Redesigning a minibinder against arsenate reductase

The target is arsenate reductase from a Thorarchaeota archaeon, with this sequence: MKRILFVCTKNAARSQIAEGLLKLLGKAEYEVSSAGLEEAPEVHPLAITVLRERGFDSSGMYSKKIDEELLKQEFDLVVTVCDHAKDNCPLFPKAKKTIHWSVRDPAKKKGTYYELLEAFRKIRRELEKQIKSDIIDRL

The starting design is a 73-residue minibinder: MSKREKARKALREIIESGNTDVLPVWSRMRGLDFELRDVAFEVFYAVLERHGGKLILDDVDELIEETERRLAQ

Backbone model:
Amino acid sequence: MKRILFVCTKNAARSQIAEGLLKLLGKAEYEVSSAGLEEAPEVHPLAITVLRERGFDSSGMYSKKIDEELLKQEFDLVVTVCDHAKDNCPLFPKAKKTIHWSVRDPAKKKGTYYELLEAFRKIRRELEKQIKSDIIDRL
Amino acid sequence: MSKREKARKALREIIESGNTDVLPVWSRMRGLDFELRDVAFEVFYAVLERHGGKLILDDVDELIEETERRLAQ
Repeated sequence: MKRILFVCTKNAARSQIAEGLLKLLGKAEYEVSSAGLEEAPEVHPLAITVLRERGFDSSGMYSKKIDEELLKQEFDLVVTVCDHAKDNCPLFPKAKKTIHWSVRDPAKKKGTYYELLEAFRKIRRELEKQIKSDIIDRL
Repeated sequence: MSKREKARKALREIIESGNTDVLPVWSRMRGLDFELRDVAFEVFYAVLERHGGKLILDDVDELIEETERRLAQ
């Protein structure tokens, strides 16, 4: 079983979507978690929505900050999903590999609910492509 | 207070605020159970669009009825 950590700034959207997608696509082959450099008050509702569209059980989703317990854990892979996290993520001394994906913040899109939802759907598709390419096909 | 009464209260407050931005609406639904909250959130925007982007307090019954219908499926 491979242990995967997704990291972004607030653990509210991009890293949450990545975590949920890998849990769905990887079944029992991965132990997946996510965290942020900062803690958001809540997971973004559209991150929840786009995962629920794929059948993900969202009931356990929450935002968390990287803490000392997480830094002590062994990871087969740590993925930073935004440029701020790439530049500011603390060293995970027990991570076997660290990679970076440069994924835009879908929450910065201005517009109607449906325009914002489509921005989140686009990010979900981008993350799914990268998960398949860099995690499922490689590990 | 019942799940229905909590949802009605949240929806009234959202409509009275006049703010339909995603995060403010979501925040005002914080007291609802997660499944009810998710469904009520989606219904809010579906019904909002049906009414041309504006809701009034009389629309709360429609919001509740649609939410309950989806939850029963």

All structures and outcomes here are computed predictions, and none has been confirmed by experiment.

Each round alters the parent, the best design so far, and the first changes the binder's valine 22 to tyrosine and arginine 37 to lysine. Val22, in the second helix, rests against target Tyr113 and Leu116, while Arg37, in the third, forms a salt bridge with target Glu42. Is the binder predicted to attach better than before? No, it attaches far less well in the model, which finds no reliable placement for it. Tyrosine may be too bulky for the valine's site, or lysine may be a poor stand-in for arginine's broad charged group, but the two effects cannot be separated.

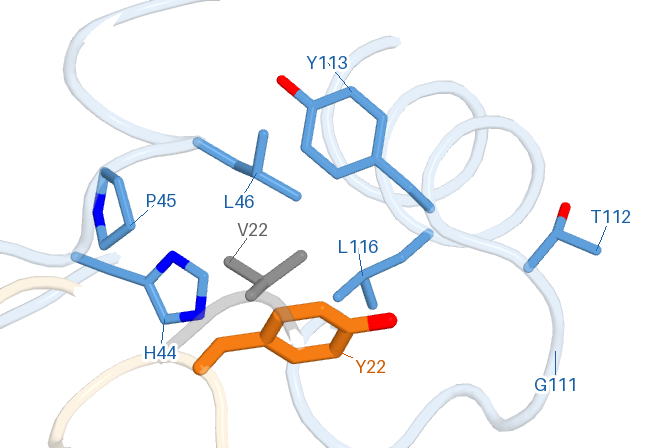
Valine 22 to tyrosine near target Tyr113 and Leu116, with the old side chain in gray, the new one in orange and target residues in blue. Here and below, any dashes link polar atoms that lie close in one sampled model; the text goes by what most predictions agree on, which may be fewer bonds.

The next round changes aspartate 38 to glutamate and tyrosine 45 to phenylalanine, both in the binder's third helix. Asp38 lies against target Arg52 and pairs with its charge, and Tyr45 leans on target Tyr113. What is the predicted verdict? Neutral, so the parent stays. Glu38 keeps the salt bridge, reaches target Ile48 and hydrogen-bonds to target Ser58. Phe45 still meets Tyr113 and has a backbone hydrogen bond to target Tyr114, while binder Phe41 picks up target Leu46. Charge and ring are both conserved, which probably explains the tolerance, but the added contacts bring no net benefit.

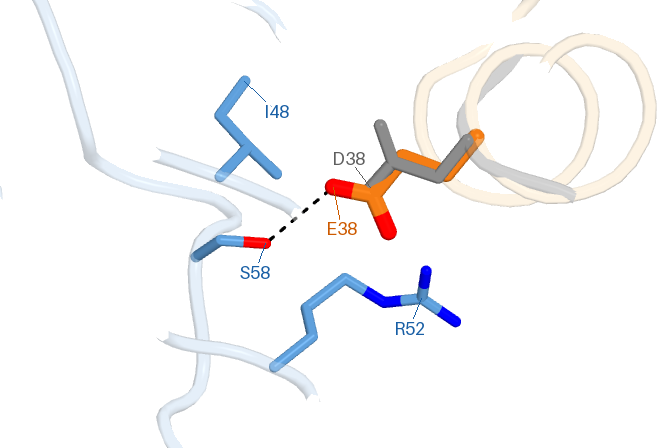
Aspartate 38 to glutamate, with target Ile48, Arg52 and Ser58.

The binder's Phe41, in the third helix, sits against target Pro45 and Tyr113. Is changing phenylalanine 41 to tyrosine expected to cost affinity? Yes, predicted affinity is lost. The new ring touches the same residues, so the contacts alone do not explain the drop. One possibility is that the added hydroxyl enters a largely nonpolar spot, where it gives up water without finding a hydrogen-bond partner.

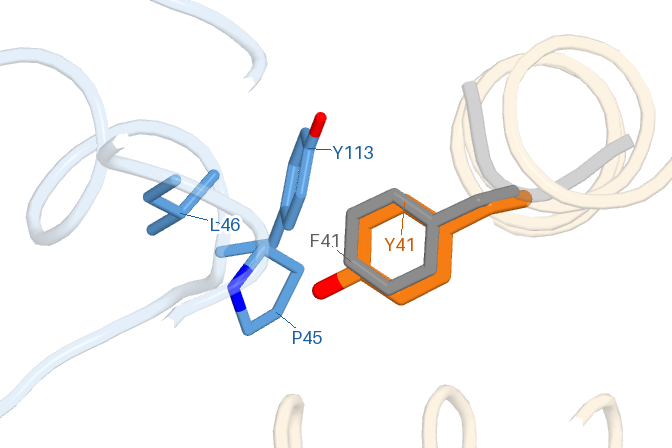
Phenylalanine 41 to tyrosine, with target Pro45, Leu46 and Tyr113.

Next door, the binder's own Glu42 forms a salt bridge with target Arg52. True or false: changing glutamate 42 to glutamine would favor binding in the model? False; predicted binding is about the same, and the parent is kept. Gln42 loses the salt bridge and only grazes target Tyr113. That charge pair seems dispensable here, perhaps because binder Asp38 is also available to Arg52.

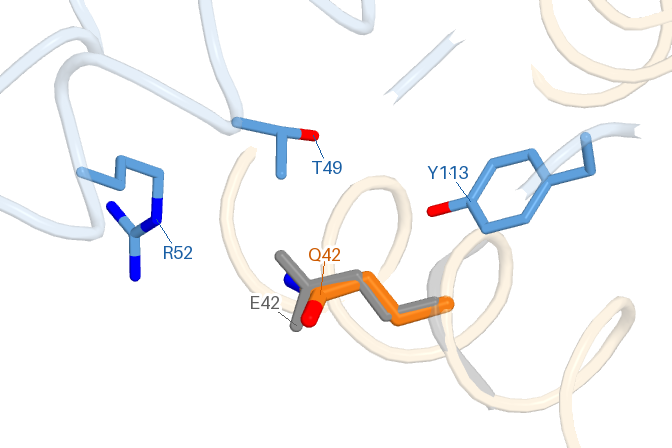
Glutamate 42 to glutamine, with target Thr49, Arg52 and Tyr113.

Now the binder's arginine 37 goes to methionine and glutamate 49 to tyrosine. Arg37 pairs with target Glu42, and Glu49, farther along the third helix, lies against target Tyr114 and hydrogen-bonds to it. Is this a predicted gain in affinity? No, computed affinity falls sharply. Met37 makes no lasting contact with the target, and Tyr49 still rests on Tyr114 but without the hydrogen bond. Losing the salt bridge is a plausible cause, though the large ring at 49 could be responsible too.

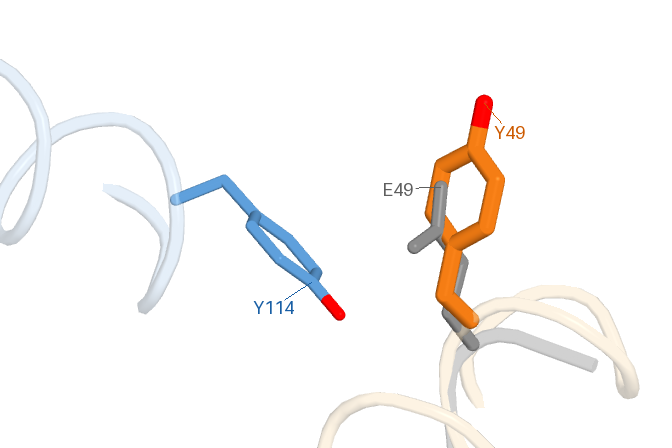
Glutamate 49 to tyrosine, with target Tyr114.

Back at the binder's Tyr45, which leans on target Tyr113, the replacement is tyrosine 45 to valine. Would the modelled binder attach better than its parent? No, it is predicted to attach much less well, and its position on the target becomes uncertain. Since the variant with phenylalanine here held up, the ring probably matters more than the hydroxyl. Valine is likely too short to reach Tyr113, and its branching near the backbone suits a helix less well.

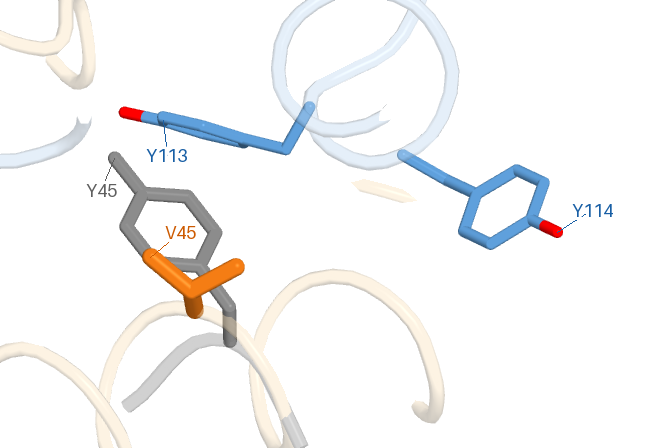
Tyrosine 45 to valine, with target Tyr113 and Tyr114.

The following round changes the binder's leucine 23 to tyrosine and arginine 30 to tyrosine. Leu23, in the second helix, nestles against target His44 and Pro45, while Arg30, in a loop, just brushes target Glu42. What verdict does the prediction give? Strongly detrimental, with no trustworthy arrangement of the complex. A ring may crowd the leucine's site, and removing a positive charge near an acidic target residue may also hurt, but neither replacement is tested alone.

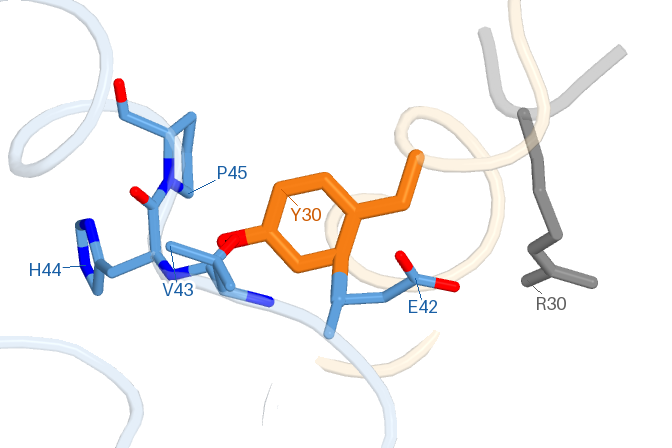
Arginine 30 to tyrosine, with target Glu42, Val43, His44 and Pro45.

The binder's Val39, within the third helix, makes only glancing contact with target Arg52. Does the valine 39 to proline variant lose predicted affinity? Yes, it loses a great deal, and the model cannot settle on a bound position. So faint a contact is unlikely to account for this. Proline lacks the backbone hydrogen that a helix needs, so it probably distorts the segment carrying binder Arg37, Phe41 and Tyr45.

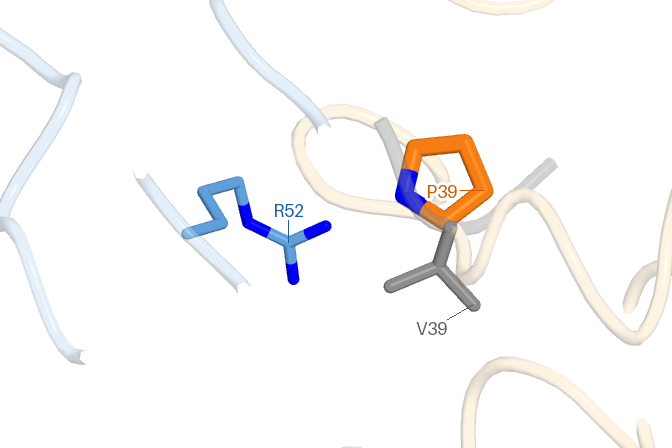
Valine 39 to proline, with the variant laid onto the parent's pose beside target Arg52.

In the binder's second helix, Trp26 covers target Pro45 and Ile48 and hydrogen-bonds to target Glu42. True or false: changing tryptophan 26 to valine is predicted to favor binding? False; it strongly disfavors binding in the model, leaving no dependable placement. Valine can supply neither the broad surface of the indole ring nor its hydrogen bond, and it probably leaves a hollow over this nonpolar patch.

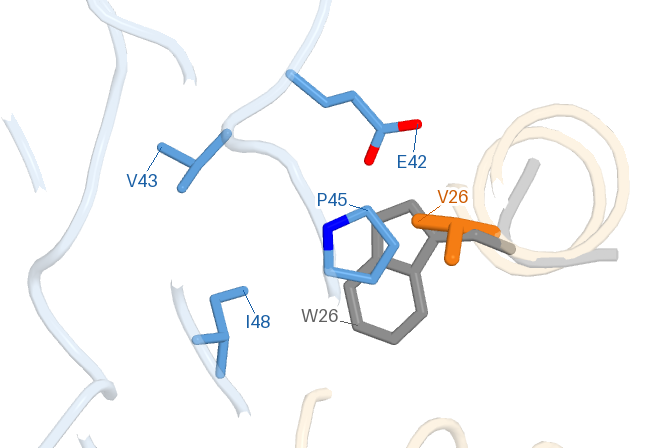
Tryptophan 26 to valine, with the variant laid onto the parent's pose beside target Glu42, Val43, Pro45 and Ile48.

The binder's Glu49, with its packing and hydrogen bond to target Tyr114, is now changed alone. Is glutamate 49 to tryptophan expected to raise affinity? No, predicted affinity drops steeply, and no convincing complex emerges. Although aromatic rings often stack well, tryptophan may be too large for this site, which would also fit the poor showing of the variant containing Tyr49.

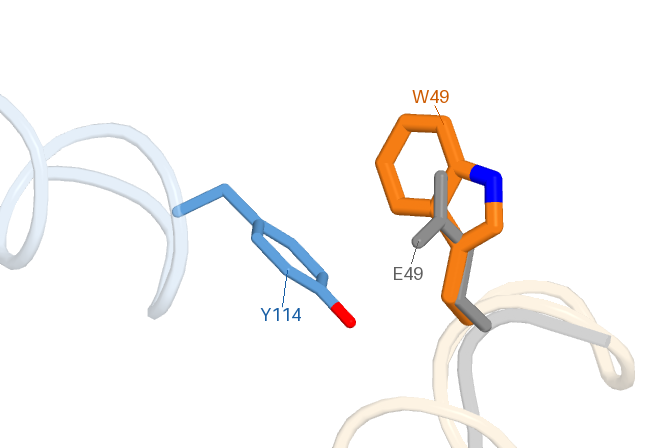
Glutamate 49 to tryptophan, with the variant laid onto the parent's pose beside target Tyr114.

The next round combines valine 39 to threonine with glutamate 49 to histidine. In the parent, Val39 skims target Arg52, and Glu49 touches and hydrogen-bonds to target Tyr114. Does the binder attach better in the prediction? Yes, it is modelled as attaching better, and this design becomes the parent. Thr39 has no persistent target contact, and His49 lies against Tyr114 without the hydrogen bond, so the contacts do not explain the gain. A compact, polar ring may fit where larger ones do not, and threonine may suit a spot near a charged arginine, but the credit belongs to the pair.

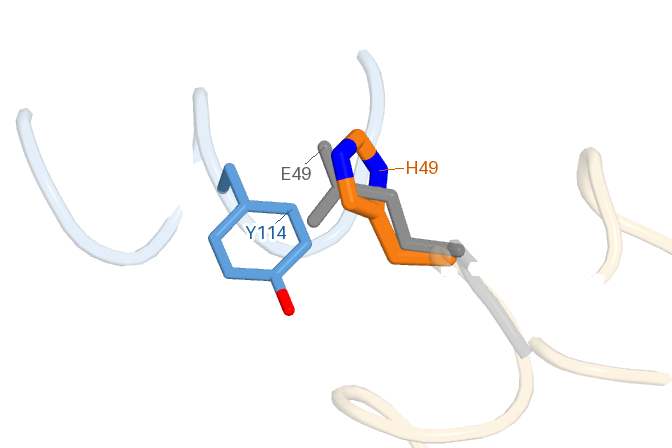
Glutamate 49 to histidine, with target Tyr114.

In this new parent, leucine 23 goes to glutamine and phenylalanine 41 to glycine. Binder Leu23 meets target His44 and Pro45, and binder Phe41 meets target Pro45 and Tyr113. What is the computed verdict? Very detrimental, with the binder no longer placed reliably. Both replacements strip nonpolar surface from around Pro45, and glycine also tends to loosen a helix. Either could be enough to explain the result.

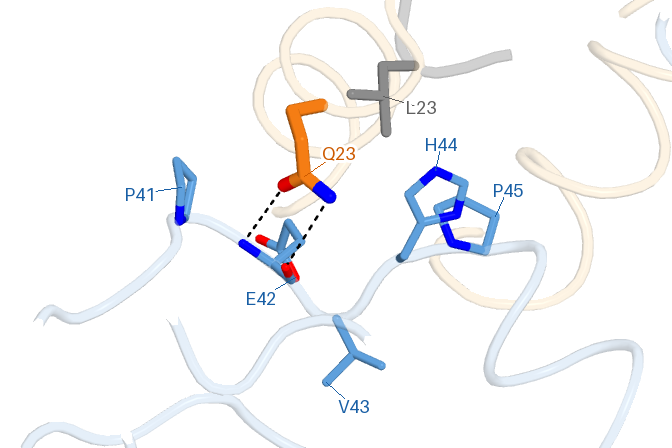
Leucine 23 to glutamine, with target Pro41, Glu42, Val43, His44 and Pro45.

The binder's Pro24, in the second helix, has no regular contact with the target. Is affinity predicted to be lost when proline 24 goes to valine? No, the variant gains predicted affinity and becomes the parent, adding Val24 to Thr39 and His49. The valine makes no lasting target contact either, so the effect is probably indirect. Removing proline may let the helix present binder Val22, Leu23 and Trp26 more favorably.

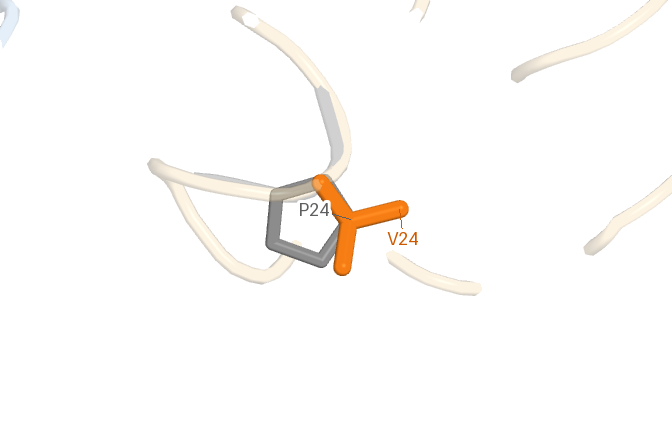
Proline 24 to valine, with no target residue close enough to be drawn.

Next, the binder's phenylalanine 41 goes to isoleucine and glutamate 42 to alanine. Phe41 spans target Pro45 and Tyr113, and binder Glu42 pairs with target Arg52. True or false: the model favors binding with these replacements? False; predicted binding is much weaker. Ile41 keeps Pro45 but misses Tyr113, and Ala42 gives up the salt bridge and hardly reaches Tyr113. Binder Val22 also loses target Leu116, although binder Trp26 regains a hydrogen bond to target Glu42 that the current parent lacks. Because glutamine at 42 was tolerated earlier, the missing ring at 41 is the likelier cause, though it is not isolated.

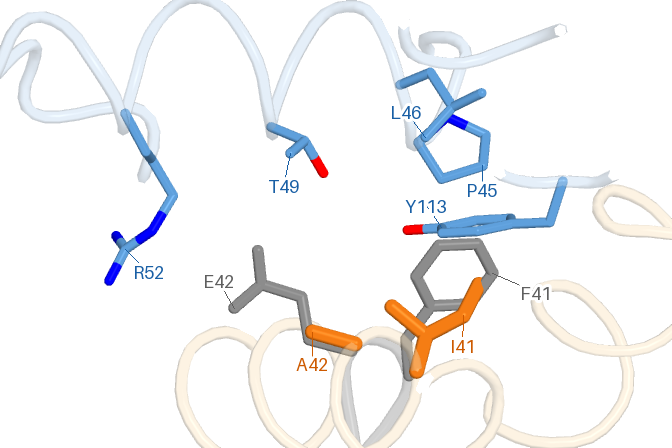
Phenylalanine 41 to isoleucine and glutamate 42 to alanine, with target Pro45, Leu46, Thr49, Arg52 and Tyr113.

Another round changes the binder's phenylalanine 34 to tyrosine and glutamate 42 to leucine. Phe34, in the third helix, now rests on target Ile48, Ser58 and Ser59, while binder Glu42 has its salt bridge to target Arg52. Do these replacements improve predicted affinity? No, they reduce it. Tyr34 stays against both serines and hydrogen-bonds to Ser58, but leaves Ile48. Leu42 trades the salt bridge for contact with target Thr49. The new interactions apparently fail to repay the lost ones, and either replacement could be at fault.

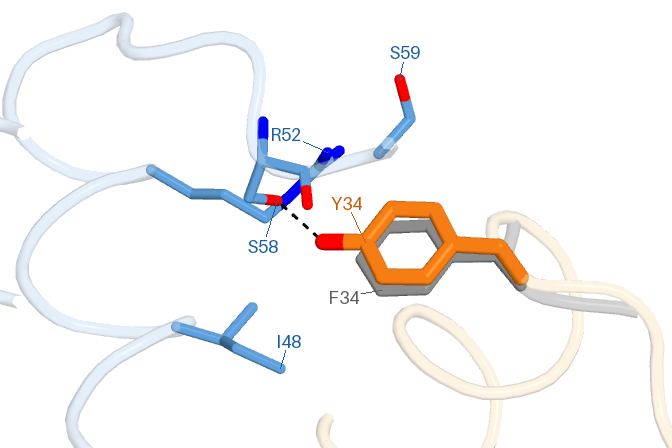
Phenylalanine 34 to tyrosine, with target Ile48, Arg52, Ser58 and Ser59.

The binder's Trp26 lies across target Pro45 and Ile48 in the current parent. After changing tryptophan 26 to methionine, is the binder expected to attach better? No, it is predicted to attach far less well. Met26 reaches only Pro45. Elsewhere, binder Val22 loses target Leu116, and binder Phe34 loses target Ile48 and Ser58. Binder Asp38 picks up Ile48 and a hydrogen bond to Ser58, and binder Thr39 bonds to target Arg52, but these do not compensate. Together with the valine result, this suggests that the large, rigid ring helps seat the whole interface.

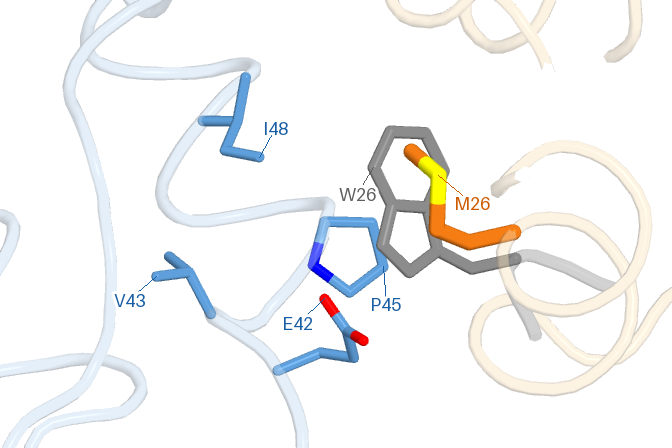
Tryptophan 26 to methionine, with target Glu42, Val43, Pro45 and Ile48.

The binder's Leu23 still sits against target His44 and Pro45. What is the predicted verdict on leucine 23 to methionine? Neutral, and the leucine is retained. Met23 keeps both contacts, and binder Trp26 recovers its hydrogen bond to target Glu42 without evident benefit. A nonpolar chain of similar size seems sufficient here, consistent with the poor results for the variants that included tyrosine or glutamine.

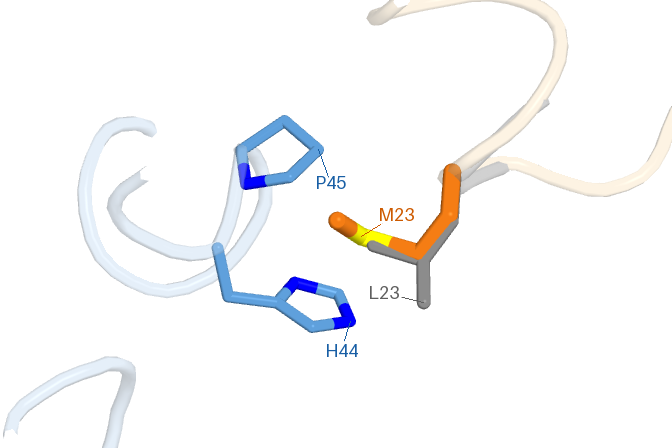
Leucine 23 to methionine, with target His44 and Pro45.

The binder's Ala46, in the third helix, is only just within reach of target Tyr114. Does the alanine 46 to valine variant lose affinity in the model? No, predicted affinity is preserved, and with no gain the parent stays. Val46 touches Tyr114 just as lightly. This position probably lies at the rim, where a little extra bulk neither fills a gap nor causes a clash.

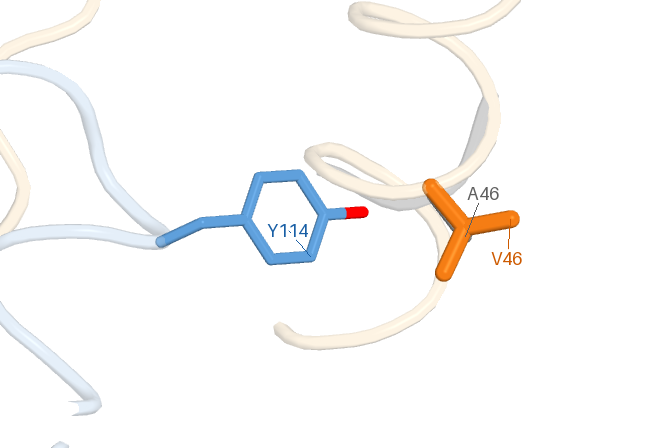
Alanine 46 to valine, with target Tyr114.

The binder's Asp38 lies against target Arg52 and forms a salt bridge with it. True or false: changing aspartate 38 to alanine would favor predicted binding? True, and the replacement is kept. Ala38 still touches Arg52, which now gains a salt bridge from binder Glu35 and a hydrogen bond from binder Thr39. Glu35 also comes close to the like charge of target Asp57, a possible cost. The small side chain may free Arg52 to meet these other partners, and alanine favors a helix more than aspartate does. Glutamate here, tried alongside Phe45, kept the charge and brought no gain.

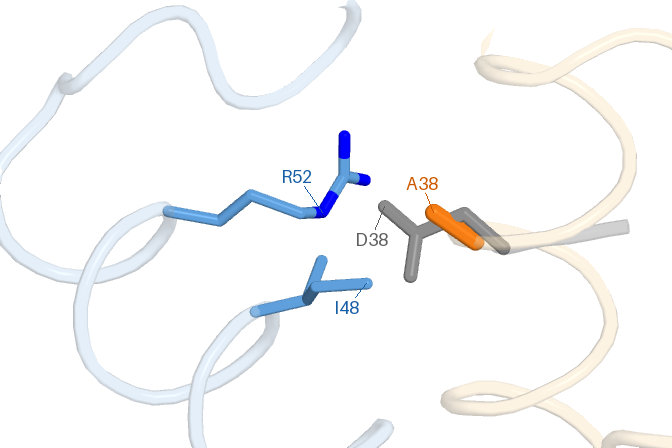
Aspartate 38 to alanine, with target Ile48 and Arg52.

The best design overall carries proline 24 to valine, aspartate 38 to alanine, valine 39 to threonine and glutamate 49 to histidine. It is predicted to bind far better than the starting design, and its modelled interface is a confident one.

Its sequence is: MSKREKARKALREIIESGNTDVLVVWSRMRGLDFELRATAFEVFYAVLHRHGGKLILDDVDELIEETERRLAQ

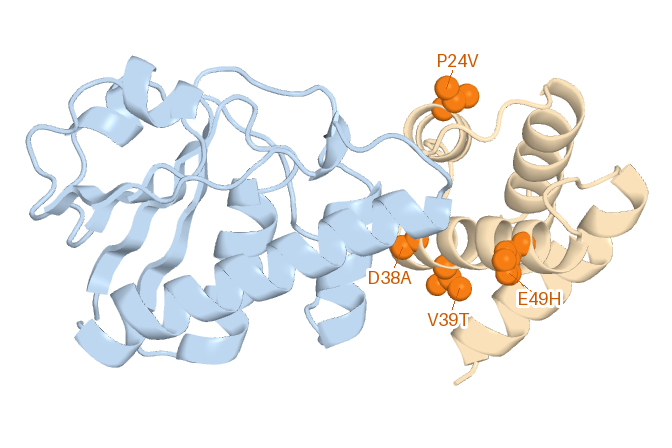
The whole final complex, with the target in pale blue, the binder in pale orange and the side chains that differ from the start as orange spheres.

For this target, the predictions favor a nonpolar, largely aromatic center. Binder Trp26 covers target Pro45 and Ile48, binder Phe41 meets target Pro45, Leu46 and Tyr113, and a ring at binder position 45, tyrosine or apparently phenylalanine, leans on Tyr113. Around them, leucine or methionine at binder position 23 suits target His44 and Pro45. Binder Val22 against target Tyr113 and Leu116, and binder Phe34 against target Ile48, Ser58 and Ser59, are worth keeping, although neither was changed alone.

At the edges, the favored design offers binder Arg30 and Arg37 to target Glu42, and binder His49 to target Tyr114. It surrounds target Arg52 with binder Glu35, Thr39 and Glu42, and with a small alanine at 38. Individual salt bridges to that arginine appear negotiable.

The predictions argue against smaller, nonaromatic side chains at binder positions 26 and 45, and probably at 41, where an added hydroxyl is also unfavorable. They likewise disfavor a very large ring at 49 and proline at the helical positions 24 and 39. Well-formed helices that hold the central rings in place appear to matter more than additional contacts.